Substitutions in a nanobody designed against NifZ

The target is nitrogen fixation protein NifZ from Pseudomonadota.

Target sequence: MDIAQLQPGDMVFAAEDIISDGEVPGYPQGTLIAAAGTRGVLINTGHYEEYPDDEFYLVRFEKVSGDLGFPVGCWPDELRTEVTP

Starting nanobody: QVQLVESGGGVVQPGRSLRLSCAASGFTDRFVALGWYRQAPGKQRELVASILRIGGITNYADSVKGRFTISRDNSKNTMYLQMNSLKPEDTAVYYCARLPVFARLRPDYRNYWGQGTQVTVSS

Backbone model:
């Protein structure tokens, strides 16, 4: 399934380790948001008005505790639609 | 062009409540977090609470959970922080912020900050 076909509520997975390099609430710079293969839930898709060509995906990744984290904006190359064995 | 204006700060006794407001303007984006940060003298600025504009998902610092509540008024692009059971250690300048929520930040994206409002909790 192509990532562009996903709907809010669908599962996605981290394609590689996703590390915060900015101010994301709950994830200080340099912290691991999701290890490669971590499951997340797609919340929505969009773009900022200032950057209409930069489509992104809001994802809540499962934390080690099992709870969902704060939504994180991800670019298409940071996500995949299938678990990679 | 993005403007964030805090209000509602003041001096209160321990155990009392305050409600901070943040009037935001100059953007219509739904995919941003609005947040409250605070900075006490000699300390680093720390996250207090945040809310994703779309969907209303919230996050709180452990030190304020159960005492503070972040909320927003969608019609006015206004964010609030209800601060109950205030303690002397809550004394700080409180800042409203608009934050992009990206793990991998693009060079042209930036955070926006208000000028701050003082909260002092003392007898």
């Amino acid at each position: 399934m192509d990532i562009a076909q996903l709907q809010p509520g669908d599962m996605v997975f981290a394609a590689e380790d996703i590390i915060s390099d900015g101010e994301v609430p709950g994830y200080p710079q340099g912290t691991l948001i999701a290890a490669a293969g971590t499951r997340g839930v797609l919340i929505n898709t969009g773009h900022y008005e200032e950057y209409p060509d930069d489509e992104f995906y809001l994802v809540r990744f499962e934390k080690v505790s099992g709870d969902l984290g704060f939504p994180v904006g991800c670019w298409p190359d940071e996500l995949r639609t299938e678990v990679t064995p | 062009q993005v403007q964030l204006v805090e209000s509602g700060g003041g001096v209160v006794q321990p155990g009392r409540s305050l409600r901070l407001s943040c009037a935001a303007s100059g953007f219509t984006d739904r995919f941003v977090a609005l947040g409250w940060y605070r900075q006490a003298p000699g300390k680093q600025r720390e996250l207090v609470a945040s809310i994703l504009r779309i969907g209303g998902i919230t996050n709180y610092a452990d030190s304020v959970k159960g005492r503070f509540t972040i909320s927003r008024d969608n019609s006015k692009n206004t964010m609030y922080l209800q601060m109950n059971s205030l303690k002397p250690e809550d004394t700080a300048v409180y800042y409203c912020a608009r934050l992009p929520v990206f793990a991998r930040l693009r060079p042209d994206y930036r955070n926006y900050w208000g000028q701050g409002t003082q909260v002092t909790v003392s007898s």

Nothing here is measured: the structures are predicted, and each effect comes from scoring the modelled interface.

1. D29→R reverses a charge in the binder's CDR1, where the aspartate rests against target Y48 and hydrogen-bonds to the backbone of E49, close to that residue's negative charge. Predicted binding is reduced, so the starting design remains the current lead. The mutant cannot be placed reliably, but the aspartate's local fit may matter more than relieving the repulsion.

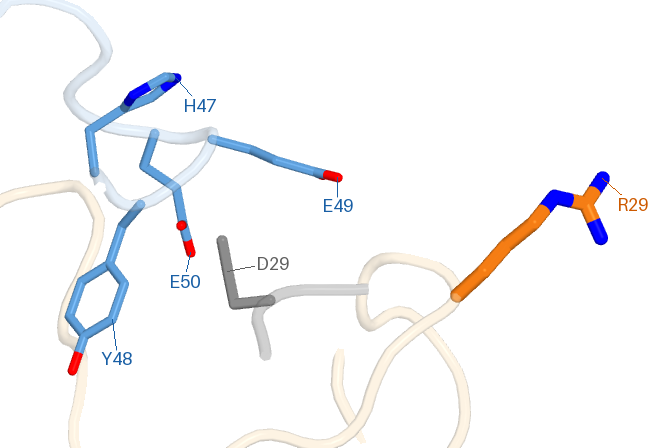
D29→R overlaid on the earlier pose near target Y48 and E49, with the old side chain gray, the new one orange and target residues blue. Each close-up shows one of several predicted models, with close polar atoms joined by dashes; some don't hold up in repeat predictions, and the text doesn't count them.

2. I51→M/R104→Y/R106→E alters CDR2 and CDR3. Binder I51 only grazes target F70, while R104 and R106 both lie against target W75 and form salt bridges to D77 and D54, respectively. The mutant is far inferior by the score and is dropped. No dependable pose emerges. Placing a glutamate near target D54 is a plausible cause, though the three substitutions cannot be separated.

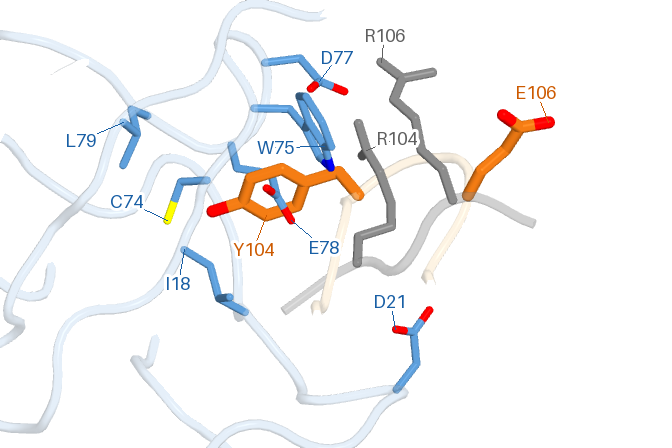
R104→Y and R106→E overlaid on the earlier pose, with target W75, D77 and E78.

3. L105→Y replaces a CDR3 leucine whose backbone hydrogen-bonds to target D21. Predicted binding is essentially unchanged, and leucine stays. Tyrosine keeps the bond and leans against D21, while binder R104 loses its backbone bond to target W75, so gain and loss may cancel.

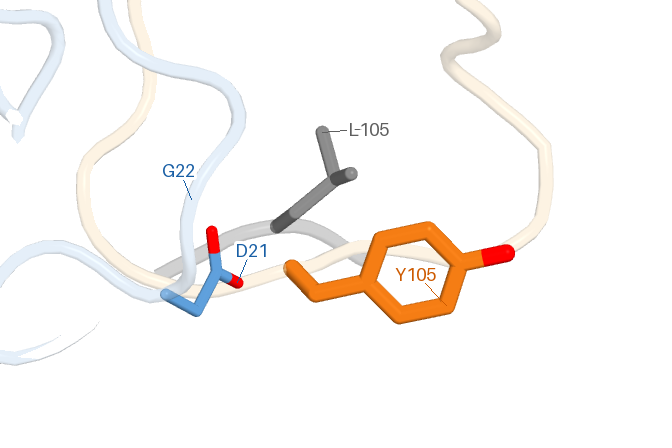
L105→Y beside target D21 and G22.

4. R104→N shortens the CDR3 arginine that pairs with target D77 and lies along W75 and E78. The mutant ties with the current lead in the prediction and is not kept. Asparagine retains only the backbone hydrogen bond to W75, suggesting that this salt bridge is dispensable.

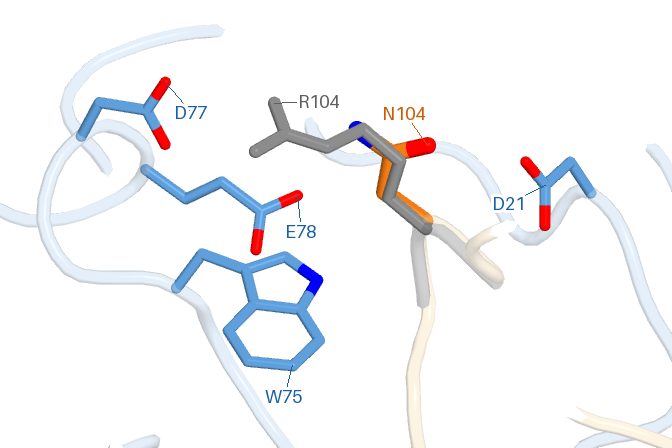
R104→N with target W75, D77 and E78.

5. F31→Y adds a hydroxyl to the CDR1 ring that sits among target N44, T45, G46, Y48, F56 and L58. The score hardly moves, so phenylalanine remains. Tyrosine preserves a backbone bond to Y48 and still touches N44, G46 and F56. This patch apparently accepts either ring.

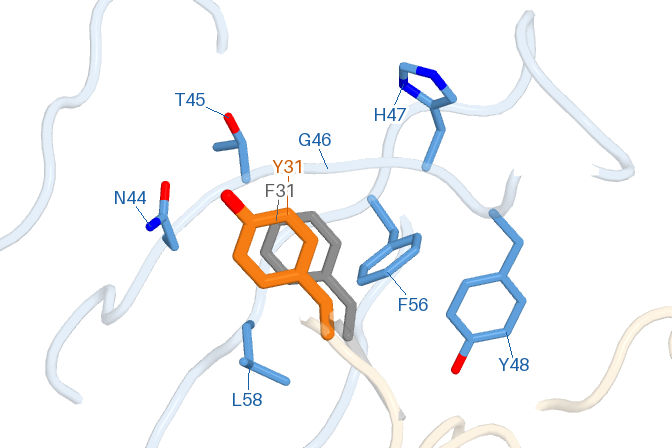
F31→Y among target N44, G46, Y48 and F56.

6. L105→R puts a positive charge on the CDR3 residue whose backbone bonds to target D21. It is predicted to improve binding and becomes the current lead. The arginine only brushes D21, while binder V101 gains contact with target L58. These contacts explain little, although longer-range attraction to the acidic target residues D21 and E23 could contribute.

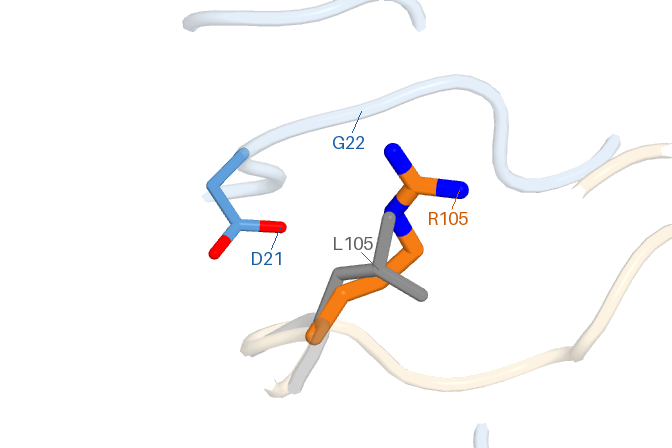
L105→R beside target D21 and G22.

7. F102→G removes the CDR3 ring nestled against target Y48, F56, G73 and W75. This mutant underperforms in silico and is discarded. Glycine scarcely reaches the pocket, and binder F31 loses its backbone bond to target Y48. The likely costs are an unfilled hydrophobic space and a floppier loop.

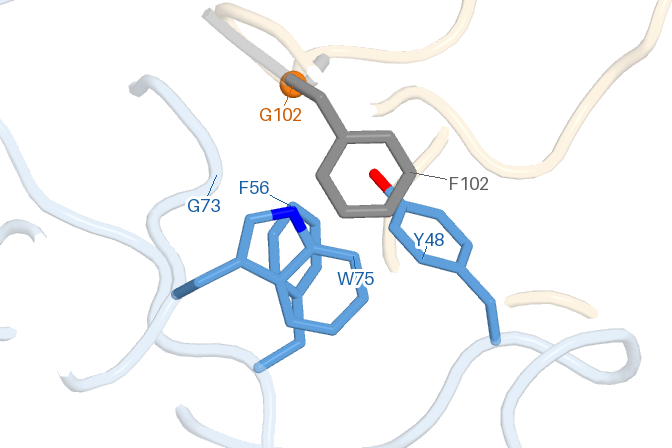
F102→G amid target Y48, F56, G73 and W75.

8. D108→P changes a CDR3 residue whose backbone hydrogen-bonds to target Y51. Predicted binding holds level, leaving the current lead in place. Proline keeps the bond and rests on Y51, so the acid seems unnecessary. Elsewhere, binder L99 and R104 lose their packing against target P25 and E78, respectively.

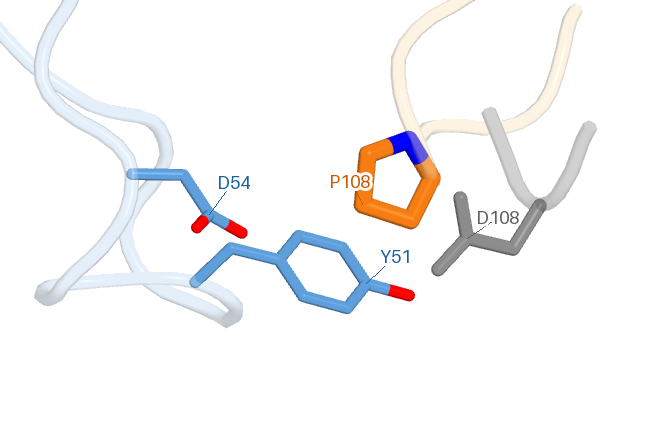
D108→P near target Y51 and D54.

9. F102→V swaps the ring touching target Y48, F56, G73 and W75 for a small branched side chain. The mutant comes out ahead in the prediction, so V102 joins R105 in the current lead. Valine reaches the same residues, while binder framework Y37 gains a hydrogen bond to target E23 and binder R105 settles against target D21. A more compact group may fill the pocket adequately while letting neighboring surfaces approach.

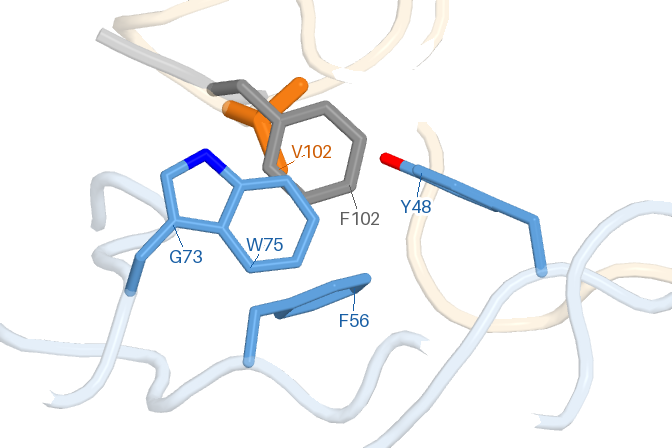
F102→V amid target Y48, F56, G73 and W75.

10. V102→Y puts a phenol where valine contacts target Y48, F56, G73 and W75. It is predicted to impair binding severely, and valine stays. Tyrosine touches the same set, but binder Y37 and L99 lose contact with target E23. Together with the phenylalanine result, this suggests that bulk here pushes other parts of the interface apart.

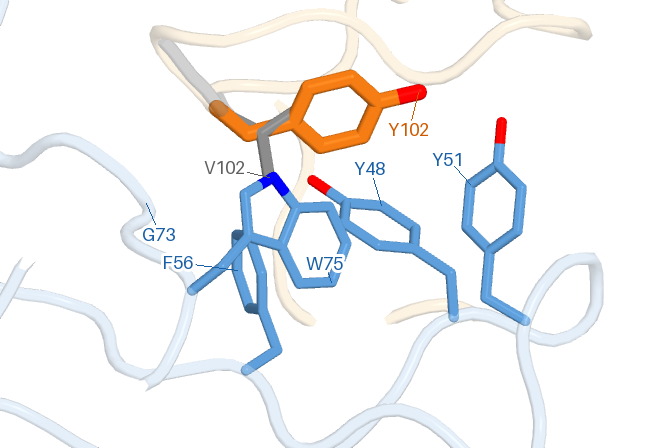
V102→Y with target Y48, Y51, F56 and W75.

11. V101→H changes the adjacent CDR3 valine, which touches target L58 and uses its backbone to bond with Y48 and G73. The mutant falls far behind in the prediction and is rejected. Histidine keeps the G73 bond but now meets target P25 and bonds to the P71 backbone. Despite a new salt bridge from binder R98 to target E50, binder F31 and Y37 lose their bonds to target Y48 and E23. The larger, polar ring probably disturbs how the loop seats.

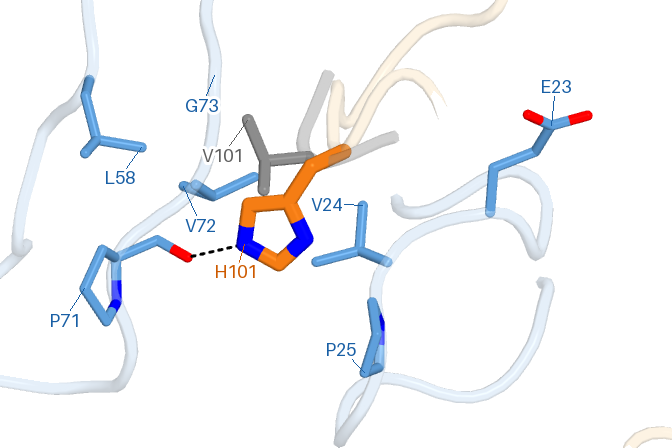
V101→H with target P25, L58, P71 and G73.

12. F31→L/V32→G/D108→G trims three binder side chains. F31 covers target N44 to G46 and F56, whereas V32 and D108 only skim target Y48 and Y51, respectively, in the current lead. The result is a draw by the score, and none is adopted. Leucine covers the same patch plus L58 but lacks the backbone bond to Y48, and the glycines touch little. New hydrogen bonds from binder R30 to target T45 may offset lost packing around target P25.

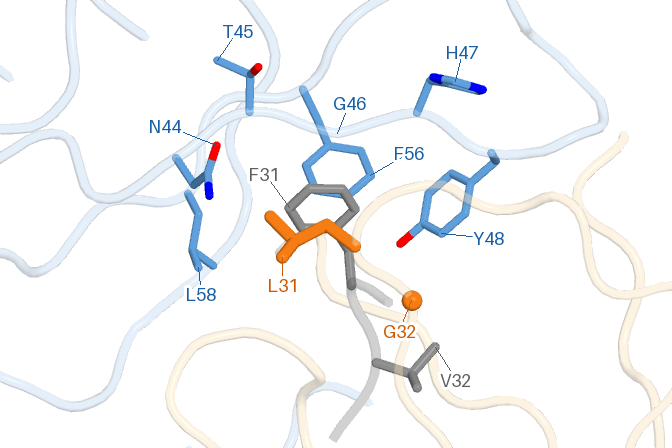
F31→L and V32→G near target T45, Y48, F56 and L58.

13. L52→I moves the branch point of a CDR2 side chain lying on target P71. Predicted binding is about the same, so leucine is retained. Isoleucine also reaches target L58, and binder V101 picks up target F56. Either aliphatic shape seems to suit this surface.

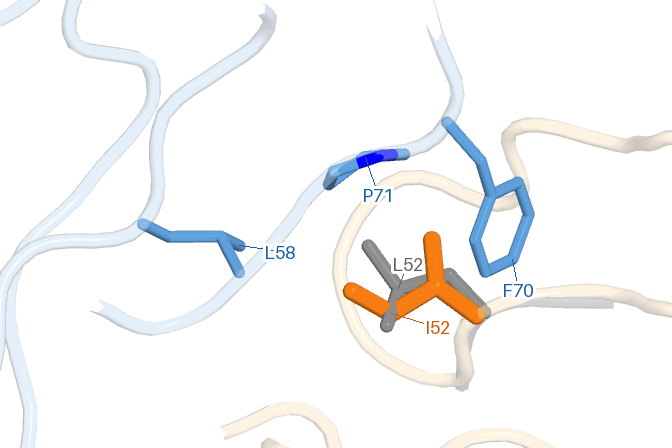
L52→I with target L58, F70 and P71.

14. V102→T exchanges a methyl for a hydroxyl in the pocket of target Y48, F56, G73 and W75. The mutant matches the current lead in silico without replacing it. Threonine keeps the packing and adds hydrogen bonds to Y48, while binder F31 and Y37 lose theirs to target Y48 and E23. Since threonine is shaped like valine, size looks more important here than strict hydrophobicity.

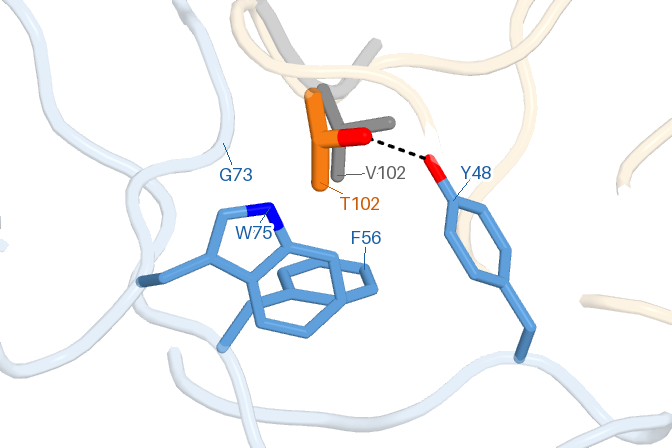
V102→T amid target Y48, F56, G73 and W75.

15. F31→Y/G55→D/P100→L spans all three CDRs. Binder F31 lies over target N44 to G46 and F56, binder G55 has no consistent partner, and binder P100 rests on target Y48. The mutant is superior by the score and becomes the current lead. Y31 bonds to the target T45 backbone, D55 grazes target I43, and L100 stays on Y48. Binder R106 also regains its salt bridge to target D54. No single substitution can take the credit, and F31→Y alone was neutral in the starting design.

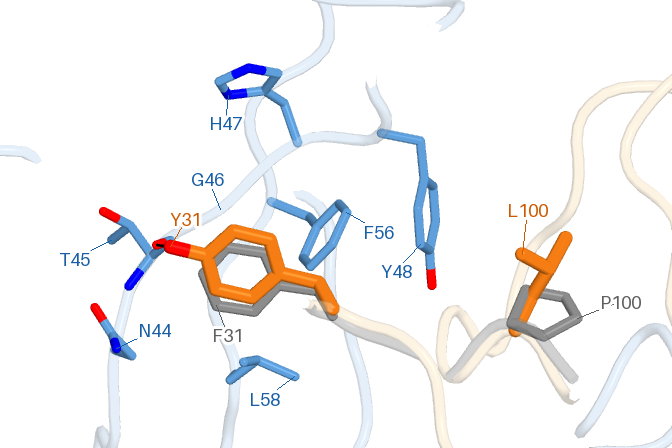
F31→Y and P100→L with target T45, Y48, F56 and L58.

16. D29→R/R104→F/D108→V replaces three charged binder residues. D29 contacts target Y48 and E49, R104 engages target W75, D77 and E78, and D108 hydrogen-bonds to target Y51. Predicted binding is sharply reduced, and the current lead stands. There is no trustworthy pose to interpret. D29→R was unfavorable alone and probably contributes, but the share of the other two is unknown.

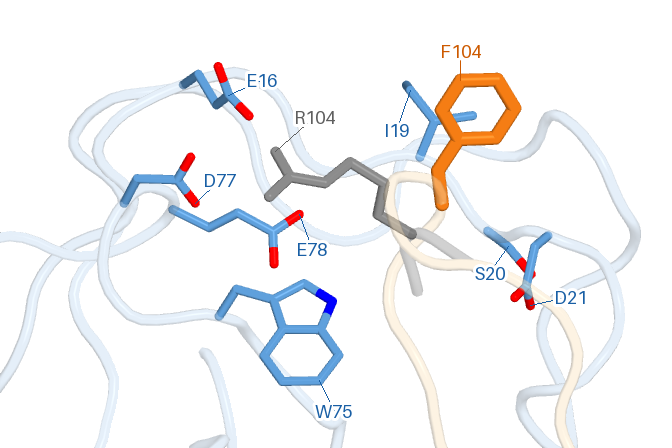
R104→F overlaid on the earlier pose near target D21, W75, D77 and E78.

The best design overall is mutant 15, which carries F31→Y/G55→D/P100→L/F102→V/L105→R and far outperforms the starting nanobody in silico.

Final sequence: QVQLVESGGGVVQPGRSLRLSCAASGFTDRYVALGWYRQAPGKQRELVASILRIDGITNYADSVKGRFTISRDNSKNTMYLQMNSLKPEDTAVYYCARLLVVARRRPDYRNYWGQGTQVTVSS

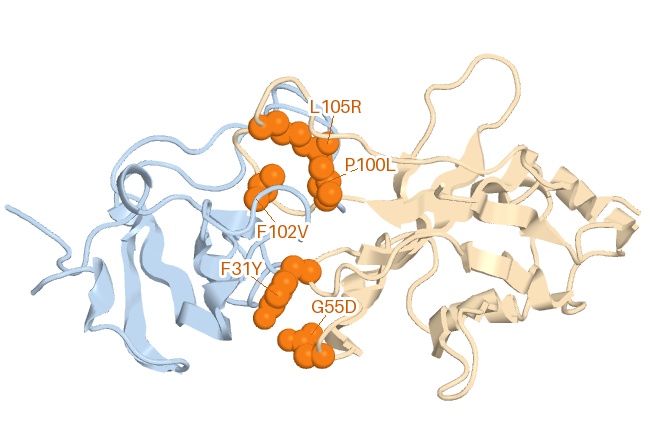
The whole final complex, with the target pale blue, the binder pale orange and side chains that differ from the start as orange spheres.

The predictions favor a binder whose CDR3 fits closely against NifZ's aromatic patch of Y48, F56 and W75. Binder position 102 does best with a compact branched side chain, valine or threonine. Valine is preferred to histidine at 101, and the backbones of binder 101 and 103 hydrogen-bond to target G73. Around this core, binder 31 accepts an aromatic ring or leucine over target T45, G46 and F56, and binder 52 accepts leucine or isoleucine on target P71.

At the acidic rim, the predictions favor arginine at binder 105 near target D21 and E23. The best model also pairs binder R106 with target D54 and binder Y37 with target E23, while the binder tolerates asparagine at 104 and proline at 108. Avoid glycine or tyrosine at 102, histidine at 101 and arginine at 29. Treat aromatics at 104 and glutamate at 106 with caution, since they appear only in combinations that score poorly.